The target is the flagellar protein FliT from Marinagarivorans.

Target sequence: MPLVCSSLVDVIRTRKAMQTAFEVGDWDGVKACDERLGRMLDAAFSDDNRDNTALVAELEKVLAMYARVVTYLPEATAQRWLCATQTP

Starting nanobody binder, numbered sequentially along its chain: QVQLQESGGGLVQAGGSLRLSCAASGRTDDHPPMGWFRQAPGKEREFVATVLWFSPKTVYADFVKGRFTLSRDNAKNMVYLQMNSLKPEDTAVYYCGATKYDDDDDPGKPTRYWGQGTQVTVSS

Computed backbone of the complex, before any changes:
């Protein structure tokens, strides 16, 4: 039975969800996707069956999405998120 | 439009530590995603560590977990990689990379900037 890299699929789906939230200005949605994407990337890089070339290519797309988000994210929102990292 | 300068590489015995630094200059006031990759002779470039969103959100390759720590100083446009418990298989040229959104019509086509690389050699 072929193993589909579900961990890579989860990364792709989460990146696309972040893009959708970004396009409509749903910053809370972007933040939720950011937290989920971190976990999905950790899982993908730990997957023994990973396609490393495909995973690195997807990471490049993820980094592009983050570069876009940080360009347009309001400063007040970014500062609020930084303060939230201190909340248990 | 972004220039990256790595430093801190060198020769170290197995079990030792090194701290890599990457200084970013140019258009960096939007805090572009930055991270580290490495390439050993005859091998593909491989991901080491990146910050996805400011310093609290970092992602590490599995082989690095627990040994390396990535940090970022946005005020100084610096990214650091603290490498502990180094092994001979960590020997590689380490590259700092930055990804910026460019202004063309294709937001899926990022501009990627690389430093020149810094050699890390771990002797047994």
């Amino acid at each position: 039975m072929p193993l589909v890299c579900s961990s890579l699929v989860d990364v792709i789906r989460t990146r696309k969800a972040m893009q959708t939230a970004f396009e409509v200005g749903d910053w809370d949605g972007v933040k939720a996707c950011d937290e989920r994407l971190g976990r999905m990337l950790d899982a993908a890089f730990s997957d023994d069956n990973r396609d490393n070339t495909a995973l690195v290519a997807e990471l490049e797309k993820v980094l592009a999405m983050y570069a876009r988000v940080v360009t347009y994210l309001p400063e007040a929102t970014a500062q609020r998120w930084l303060c939230a990292t201190q909340t248990p | 439009q972004v220039q990256l300068q790595e430093s801190g590489g060198g020769l170290v015995q197995a079990g030792g530590s090194l701290r890599l630094s990457c200084a970013a200059s140019g258009r960096t006031d939007d805090h572009p995603p930055m991270g580290w990759f490495r390439q050993a002779p005859g091998k593909e470039r491989e991901f080491v560590a990146t910050v996805l969103w400011f310093s609290p959100k970092t992602v590490y390759a599995d082989f690095v977990k627990g040994r390396f720590t990535l940090s970022r100083d946005n005020a100084k446009n610096m990214v650091y990689l603290q490498m502990n418990s180094l092994k001979p298989e960590d020997t590689a040229v380490y590259y700092c990379g930055a990804t910026k959104y460019d202004d063309d019509d294709d937001p899926g086509k990022p501009t990627r900037y690389w430093g020149q690389g810094t050699q890390v050699t771990v002797s047994s």

All structures and binding effects described here are computed predictions, not measurements.

## Candidate 1: L52V

Problem: The L52V variant, altered in CDR2, is claimed to bind better than the starting design, our first baseline. Agree or disagree?

Solution: Disagree; predicted binding is about equal, so the baseline stays. Binder Leu52 rests against target Leu41 and Tyr66, while the shorter valine reaches only Tyr66. The contact with Leu41 seems dispensable at this position.

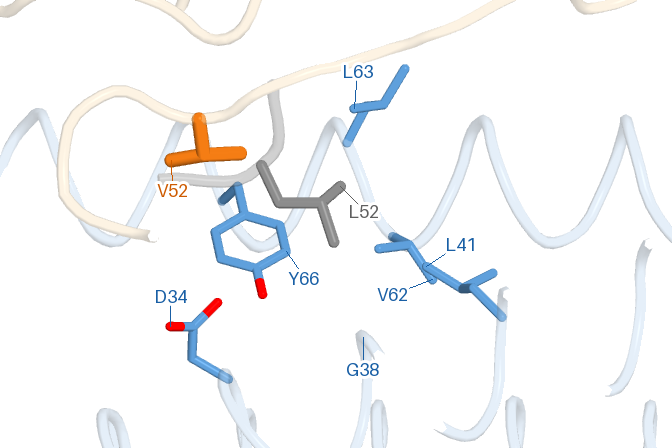
L52V near target Leu41 and Tyr66, with the old side chain gray, the new one orange and target residues blue. The close-ups each come from a single predicted structure, whose polar contacts are dashed; some don't hold up in repeat predictions, and the text doesn't count them.

## Candidate 2: R112K

Problem: Would R112K, in CDR3, help or hurt the interaction with the target?

Solution: Neither, according to the prediction. Arginine and lysine both form a salt bridge with target Glu60, so either positive group appears to serve. The baseline keeps Arg112.

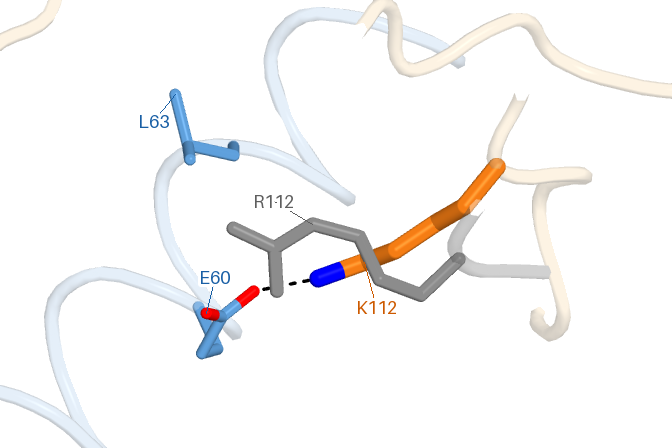
R112K beside target Glu60 and Leu63.

## Candidate 3: P33F/T50I/Y101A

Problem: Would P33F/T50I/Y101A, one mutation in each CDR, likely compromise the binder's hold?

Solution: Yes, the modelled hold weakens, and the mutations are dropped. In the baseline, Pro33 sits against target Tyr66 and Ala67, Thr50 grazes target Leu63, and Tyr101 covers target Ala67, Arg68 and Tyr72. The variant cannot be placed reliably on the target. Added bulk or the lost tyrosine ring could be responsible, but no single mutation can be blamed.

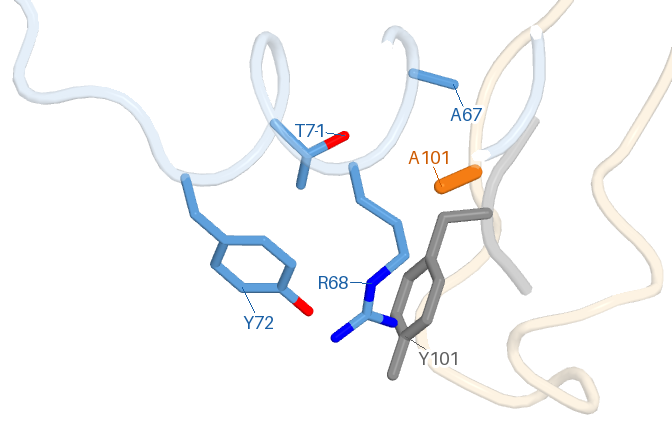
Y101A with target Ala67, Arg68, Thr71 and Tyr72.

## Candidate 4: F54V/D103P

Problem: Is binding lower or higher after F54V/D103P?

Solution: Predicted binding is higher, and this becomes the baseline. In CDR2, Val54 retains the contact that phenylalanine makes with target Leu82. In CDR3, Asp103 has no consistent partner, whereas Pro103 brushes target Tyr72. Proline may stiffen the loop, but the contacts explain little, and the two mutations cannot be judged separately.

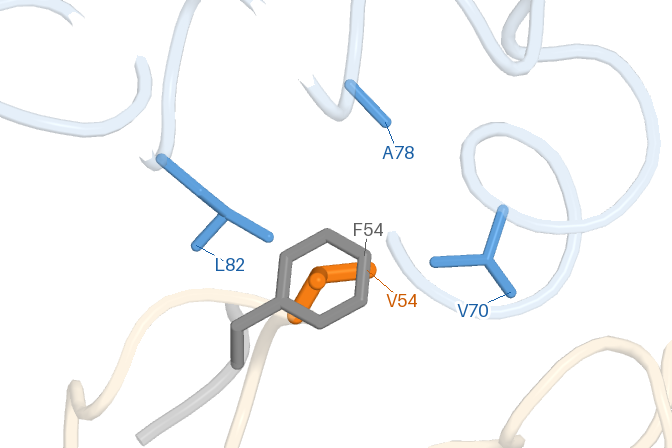
F54V among target Val70, Ala78 and Leu82.

## Candidate 5: H31N/T99Y/Y101F

Problem: The claim is that H31N/T99Y/Y101F makes a better binder than the baseline. Agree or disagree?

Solution: Disagree; computed binding is much the same, and the baseline stands. CDR1 position 31 skims target Val70 with either residue. In CDR3, Tyr99 meets target Glu60 and Leu63 in place of Ala67. Binder Phe101 preserves tyrosine's packing and adds a backbone hydrogen bond to target Thr71, while binder Leu52 gains target Leu41. These additions bring no evident net benefit.

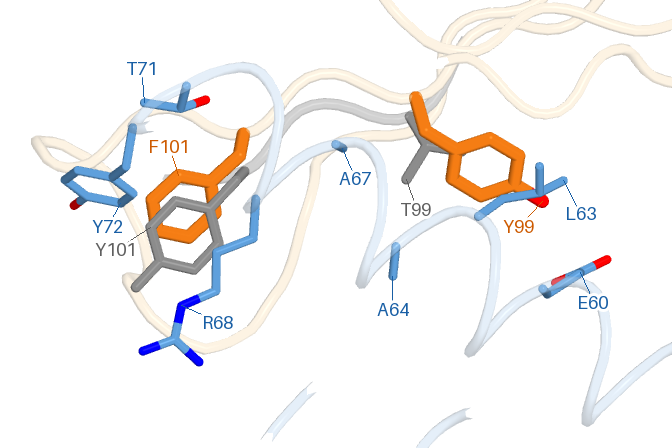
T99Y/Y101F with target Glu60, Leu63, Ala67, Thr71 and Tyr72.

## Candidate 6: V59Y/G108N

Problem: Would V59Y/G108N help or hurt the interaction?

Solution: Neither, really, in the model, so the pair is left behind. CDR2 Val59 touches target Leu41 and Phe45, but the larger tyrosine keeps only Leu41. CDR3 position 108 stays in marginal contact with target Arg68, and binder Trp53 picks up target Ala78. The gain and loss may offset each other.

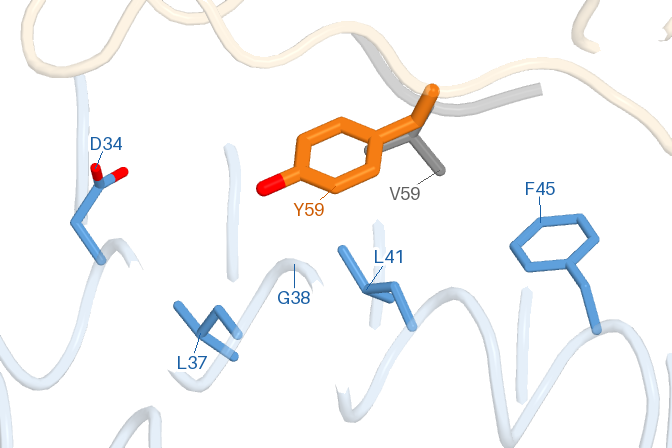
V59Y near target Gly38, Leu41 and Phe45.

## Candidate 7: W53P

Problem: Would W53P, in CDR2, likely compromise the hold on the target?

Solution: Unlikely; the hold is predicted to tighten, and Pro53 joins the baseline. Tryptophan lies against target Asp34, Tyr66 and Trp81, while proline settles on target Tyr66 and Val70. Its compact, nonpolar ring may fit this hydrophobic patch while restraining the loop in a useful shape.

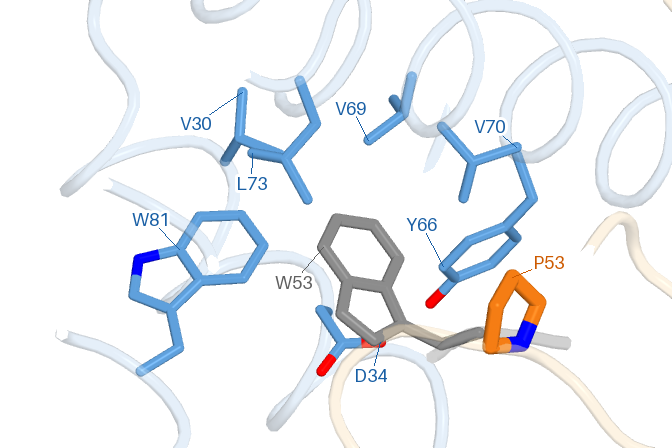
W53P with target Asp34, Tyr66, Val70 and Trp81.

## Candidate 8: V54L

Problem: Is binding lower or higher after V54L, in CDR2?

Solution: Neither; computed binding is essentially the same, and the baseline keeps Val54. Valine now contacts target Lys31, Asp34, Tyr66 and Trp81. Leucine retains the last three, adds target Val69 and makes a backbone hydrogen bond to Lys31. However, binder Thr50 loses target Leu59, which may cancel any local gain.

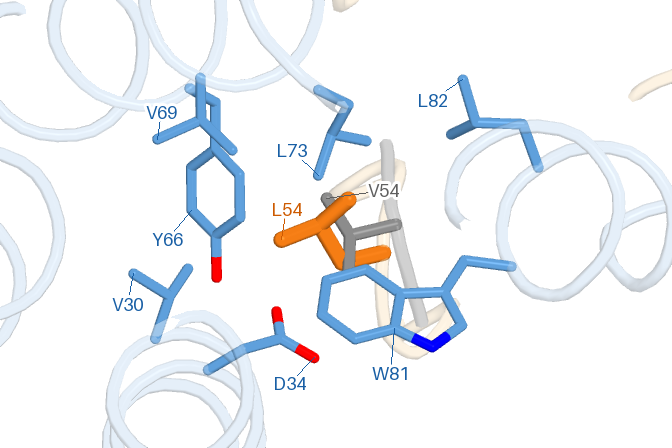
V54L among target Asp34, Tyr66, Val69 and Trp81.

## Candidate 9: T99K

Problem: The T99K variant, altered in CDR3, is said to bind better than the baseline. Agree or disagree?

Solution: Disagree; the two are predicted to bind about equally, so the baseline keeps Thr99. Threonine touches target Leu63 and Ala67, whereas lysine lies along Leu63 and Ala64 and forms a salt bridge with target Glu60. Binder Asp30 gains a hydrogen bond to target Thr71 and binder Pro110 reaches Ala67, but binder Pro33 loses Leu63. The salt bridge may only repay the cost of drawing its charges out of water.

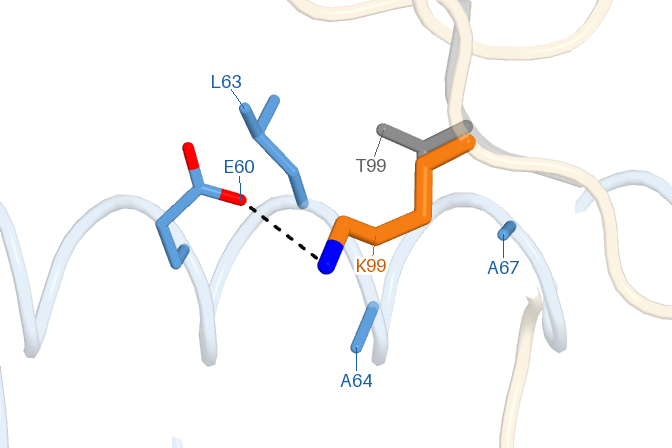
T99K beside target Glu60, Leu63, Ala64 and Ala67.

## Candidate 10: V54R

Problem: Would V54R, in CDR2, help or hurt the interaction?

Solution: It is predicted to hurt, and is discarded. Arginine makes a backbone hydrogen bond to target Lys31 and touches target Leu73 and Trp81, but gives up valine's packing on target Asp34 and Tyr66. Since leucine keeps both and is tolerated, this site seems to prefer a nonpolar side chain to a long, charged one.

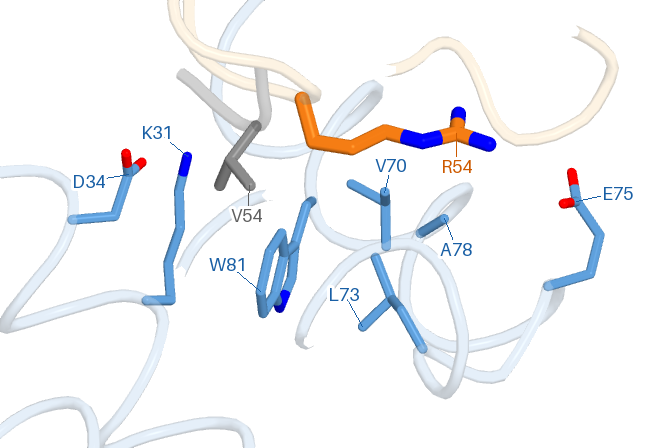
V54R with target Lys31, Asp34, Leu73 and Trp81.

## Candidate 11: P53Q

Problem: Is P53Q, in CDR2, likely to compromise the binder's hold?

Solution: Yes, a weaker hold is expected, so the baseline retains Pro53. Glutamine keeps target Val70 but loses Tyr66. Elsewhere, binder Pro56 gains target Thr85 and binder Pro33 loses target Leu63. Proline's advantage over both tryptophan and glutamine suggests that compactness and backbone restraint matter here.

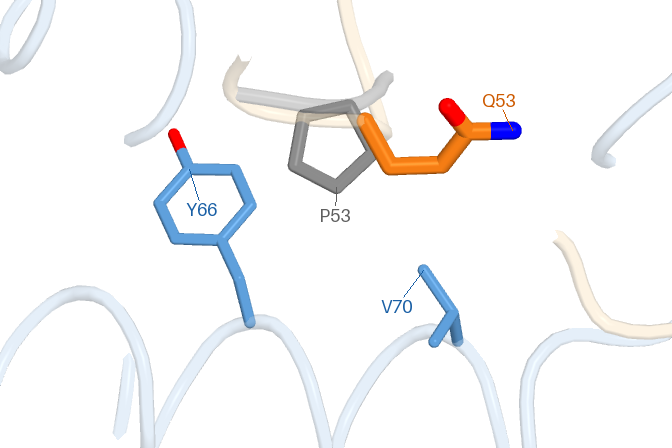
P53Q next to target Tyr66 and Val70.

## Candidate 12: K57H/T99L/Y101L

Problem: Is binding lower or higher after K57H/T99L/Y101L?

Solution: Modelled binding is higher, and all three mutations enter the baseline. In CDR2, Lys57 touches target Gly38 and forms a salt bridge with target Asp42. Histidine stays against Gly38 and hydrogen-bonds to both its backbone and Asp42.

In CDR3, Leu99 keeps target Leu63 and trades Ala67 for Ala64, while Leu101 shifts from target Ala67 and Arg68 to Arg68, Thr71 and Tyr72. Binder His31 gains target Leu82, binder Pro110 gains Ala67, and binder Gly108 adds a backbone hydrogen bond to Arg68, though binder Pro33 loses Leu63. Nonpolar packing along the helix and the new hydrogen bonds may both contribute; no mutation is tested alone.

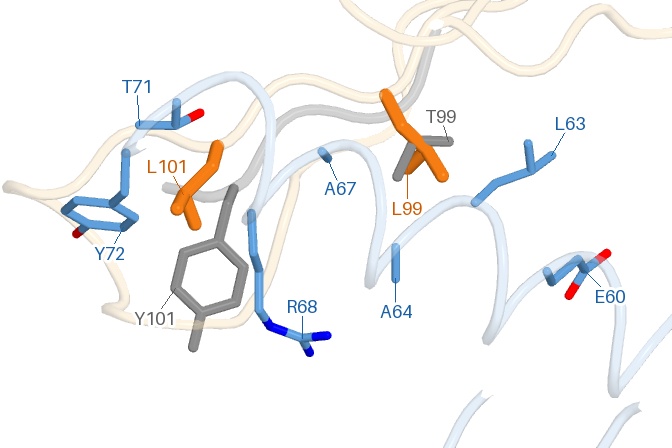
T99L/Y101L with target Leu63, Ala64, Arg68, Thr71 and Tyr72.

## Candidate 13: P33D/L52K/P53N

Problem: The claim is that P33D/L52K/P53N binds better than the baseline. Agree or disagree?

Solution: Disagree; predicted binding is far worse, and the baseline stays. Pro33 in CDR1 and Leu52 and Pro53 in CDR2 all lean on target Tyr66, with the prolines also touching target Ala67 and Val70, respectively. The variant has no dependable bound structure. Surrounding an aromatic ring with charged and polar groups while removing two prolines plausibly disrupts this patch, though each mutation's share is unknown.

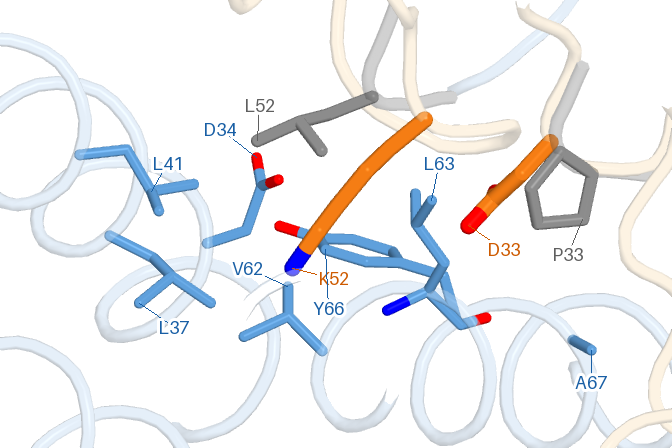
P33D/L52K, laid onto the baseline's pose, near target Leu41, Tyr66 and Ala67.

## Candidate 14: T50S

Problem: Would T50S, in CDR2, help or hurt the interaction?

Solution: It hurts in the prediction, so the baseline keeps Thr50. Threonine nestles against target Leu59 and Leu63, whereas serine only grazes Leu63. Serine retains the hydroxyl but lacks the methyl group, which probably supplies the packing. A new contact between binder Pro56 and target Gln86 apparently does not compensate.

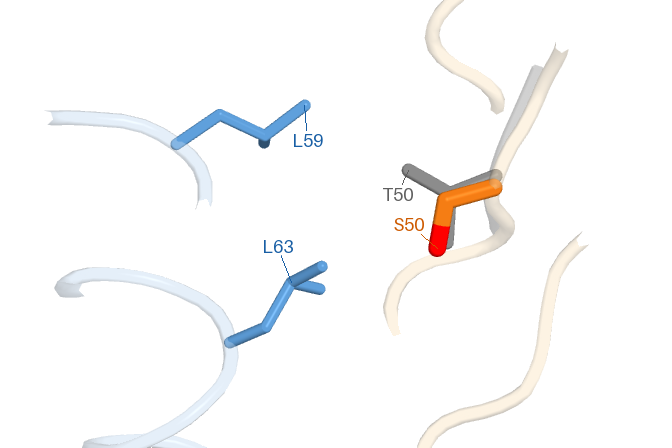
T50S beside target Leu59 and Leu63.

## Candidate 15: L101N

Problem: Would L101N, in CDR3, likely compromise the hold?

Solution: Unlikely; the computed hold stays about the same, and Leu101 remains in the baseline. Leucine spans target Arg68, Thr71 and Tyr72, while asparagine touches target Ala67 and Arg68. Binder Gly108 also loses its backbone hydrogen bond to Arg68. Neither that bond nor a hydrophobic residue at position 101 appears essential.

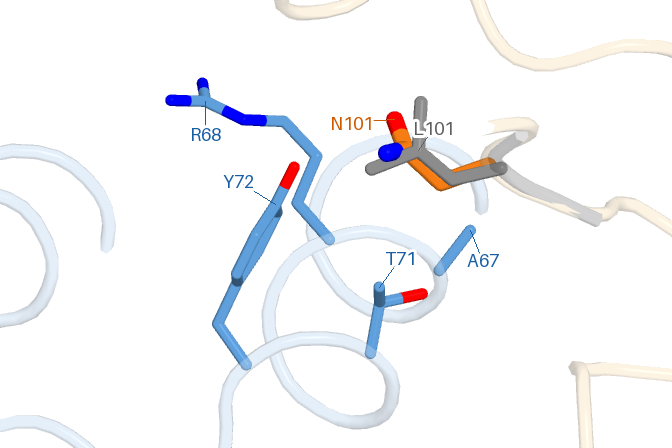
L101N with target Ala67, Arg68, Thr71 and Tyr72.

## Candidate 16: D30S/L99I

Problem: Is binding lower or higher after D30S/L99I?

Solution: Neither; predicted binding hardly moves, and the pair is not kept. CDR1 position 30 meets target Val70 with or without its charge. In CDR3, Ile99 keeps target Leu63 and Ala64 and adds Ala67, while binder His31 loses target Leu82. The largely preserved packing fits the similar outcome.

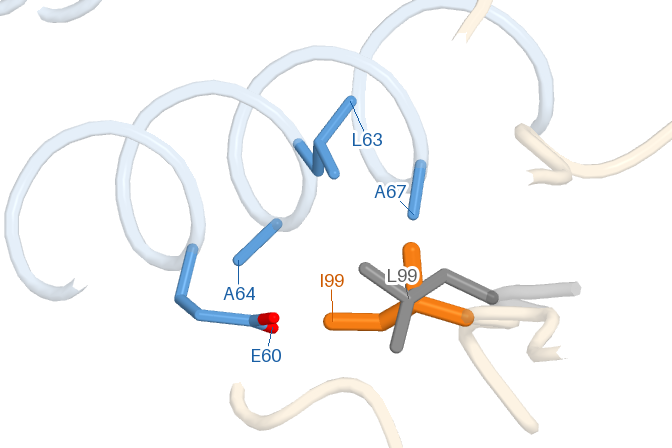
L99I near target Leu63, Ala64 and Ala67.

## Candidate 17: D30E/T50G

Problem: The D30E/T50G variant is claimed to be a better binder than the baseline. Agree or disagree?

Solution: Disagree; it is predicted to bind far worse and is dropped. In CDR1, Asp30 rests on target Val70, but glutamate only skims Val70 and Thr71. In CDR2, Gly50 has no side chain to replace threonine against target Leu59 and Leu63. Binder His31 and Val54 lose target Leu82 and Lys31, respectively, although binder Pro33 gains Leu63. The T50S result suggests that trimming position 50 contributes, but D30E may share the blame.

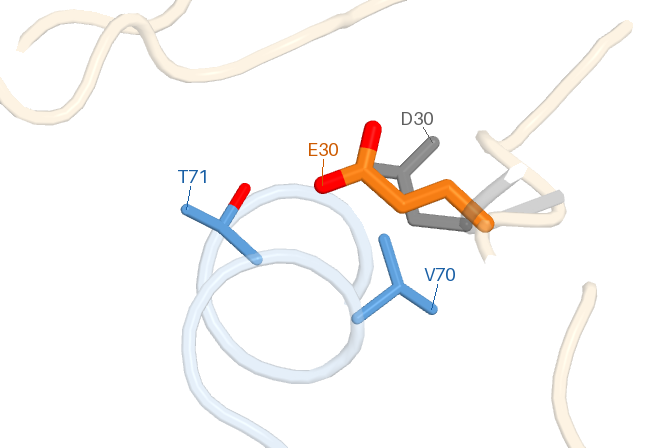
D30E beside target Val70 and Thr71.

## What the predictions favor

The best design overall is candidate 12, carrying W53P/F54V/K57H/T99L/Y101L/D103P. It is predicted to bind far better than the starting design, with moderate confidence in its modelled interface.

Final sequence: QVQLQESGGGLVQAGGSLRLSCAASGRTDDHPPMGWFRQAPGKEREFVATVLPVSPHTVYADFVKGRFTLSRDNAKNMVYLQMNSLKPEDTAVYYCGALKLDPDDDPGKPTRYWGQGTQVTVSS

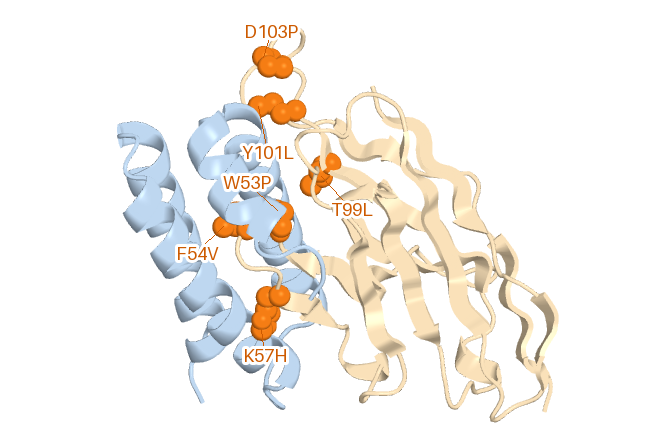
The whole final complex, with the target pale blue, the binder pale orange and side chains that differ from the start as orange spheres.

The predictions favor compact, largely nonpolar side chains against FliT's helices. Binder Pro33, Leu52, Pro53 and Val54 gather around target Tyr66, with proline preferred at 53 and either valine or leucine serving at 52 and 54. Binder Thr50 covers target Leu59 and Leu63, while framework Phe47 and CDR2 Val59 extend the hydrophobic surface to target Phe45.

Polar contacts complete the modelled interface: binder Ser55 hydrogen-bonds to target Lys31 and Asp34, binder His57 to target Gly38 and Asp42, and binder Asp62 pairs with target Arg50, though none is tested alone. Leucines suit binder positions 99 and 101, but both sites tolerate varied chemistry.

The predictions argue against shrinking binder Thr50, placing glutamine at 53 or arginine at 54, and replacing the nonpolar cluster around target Tyr66 with charged and polar side chains.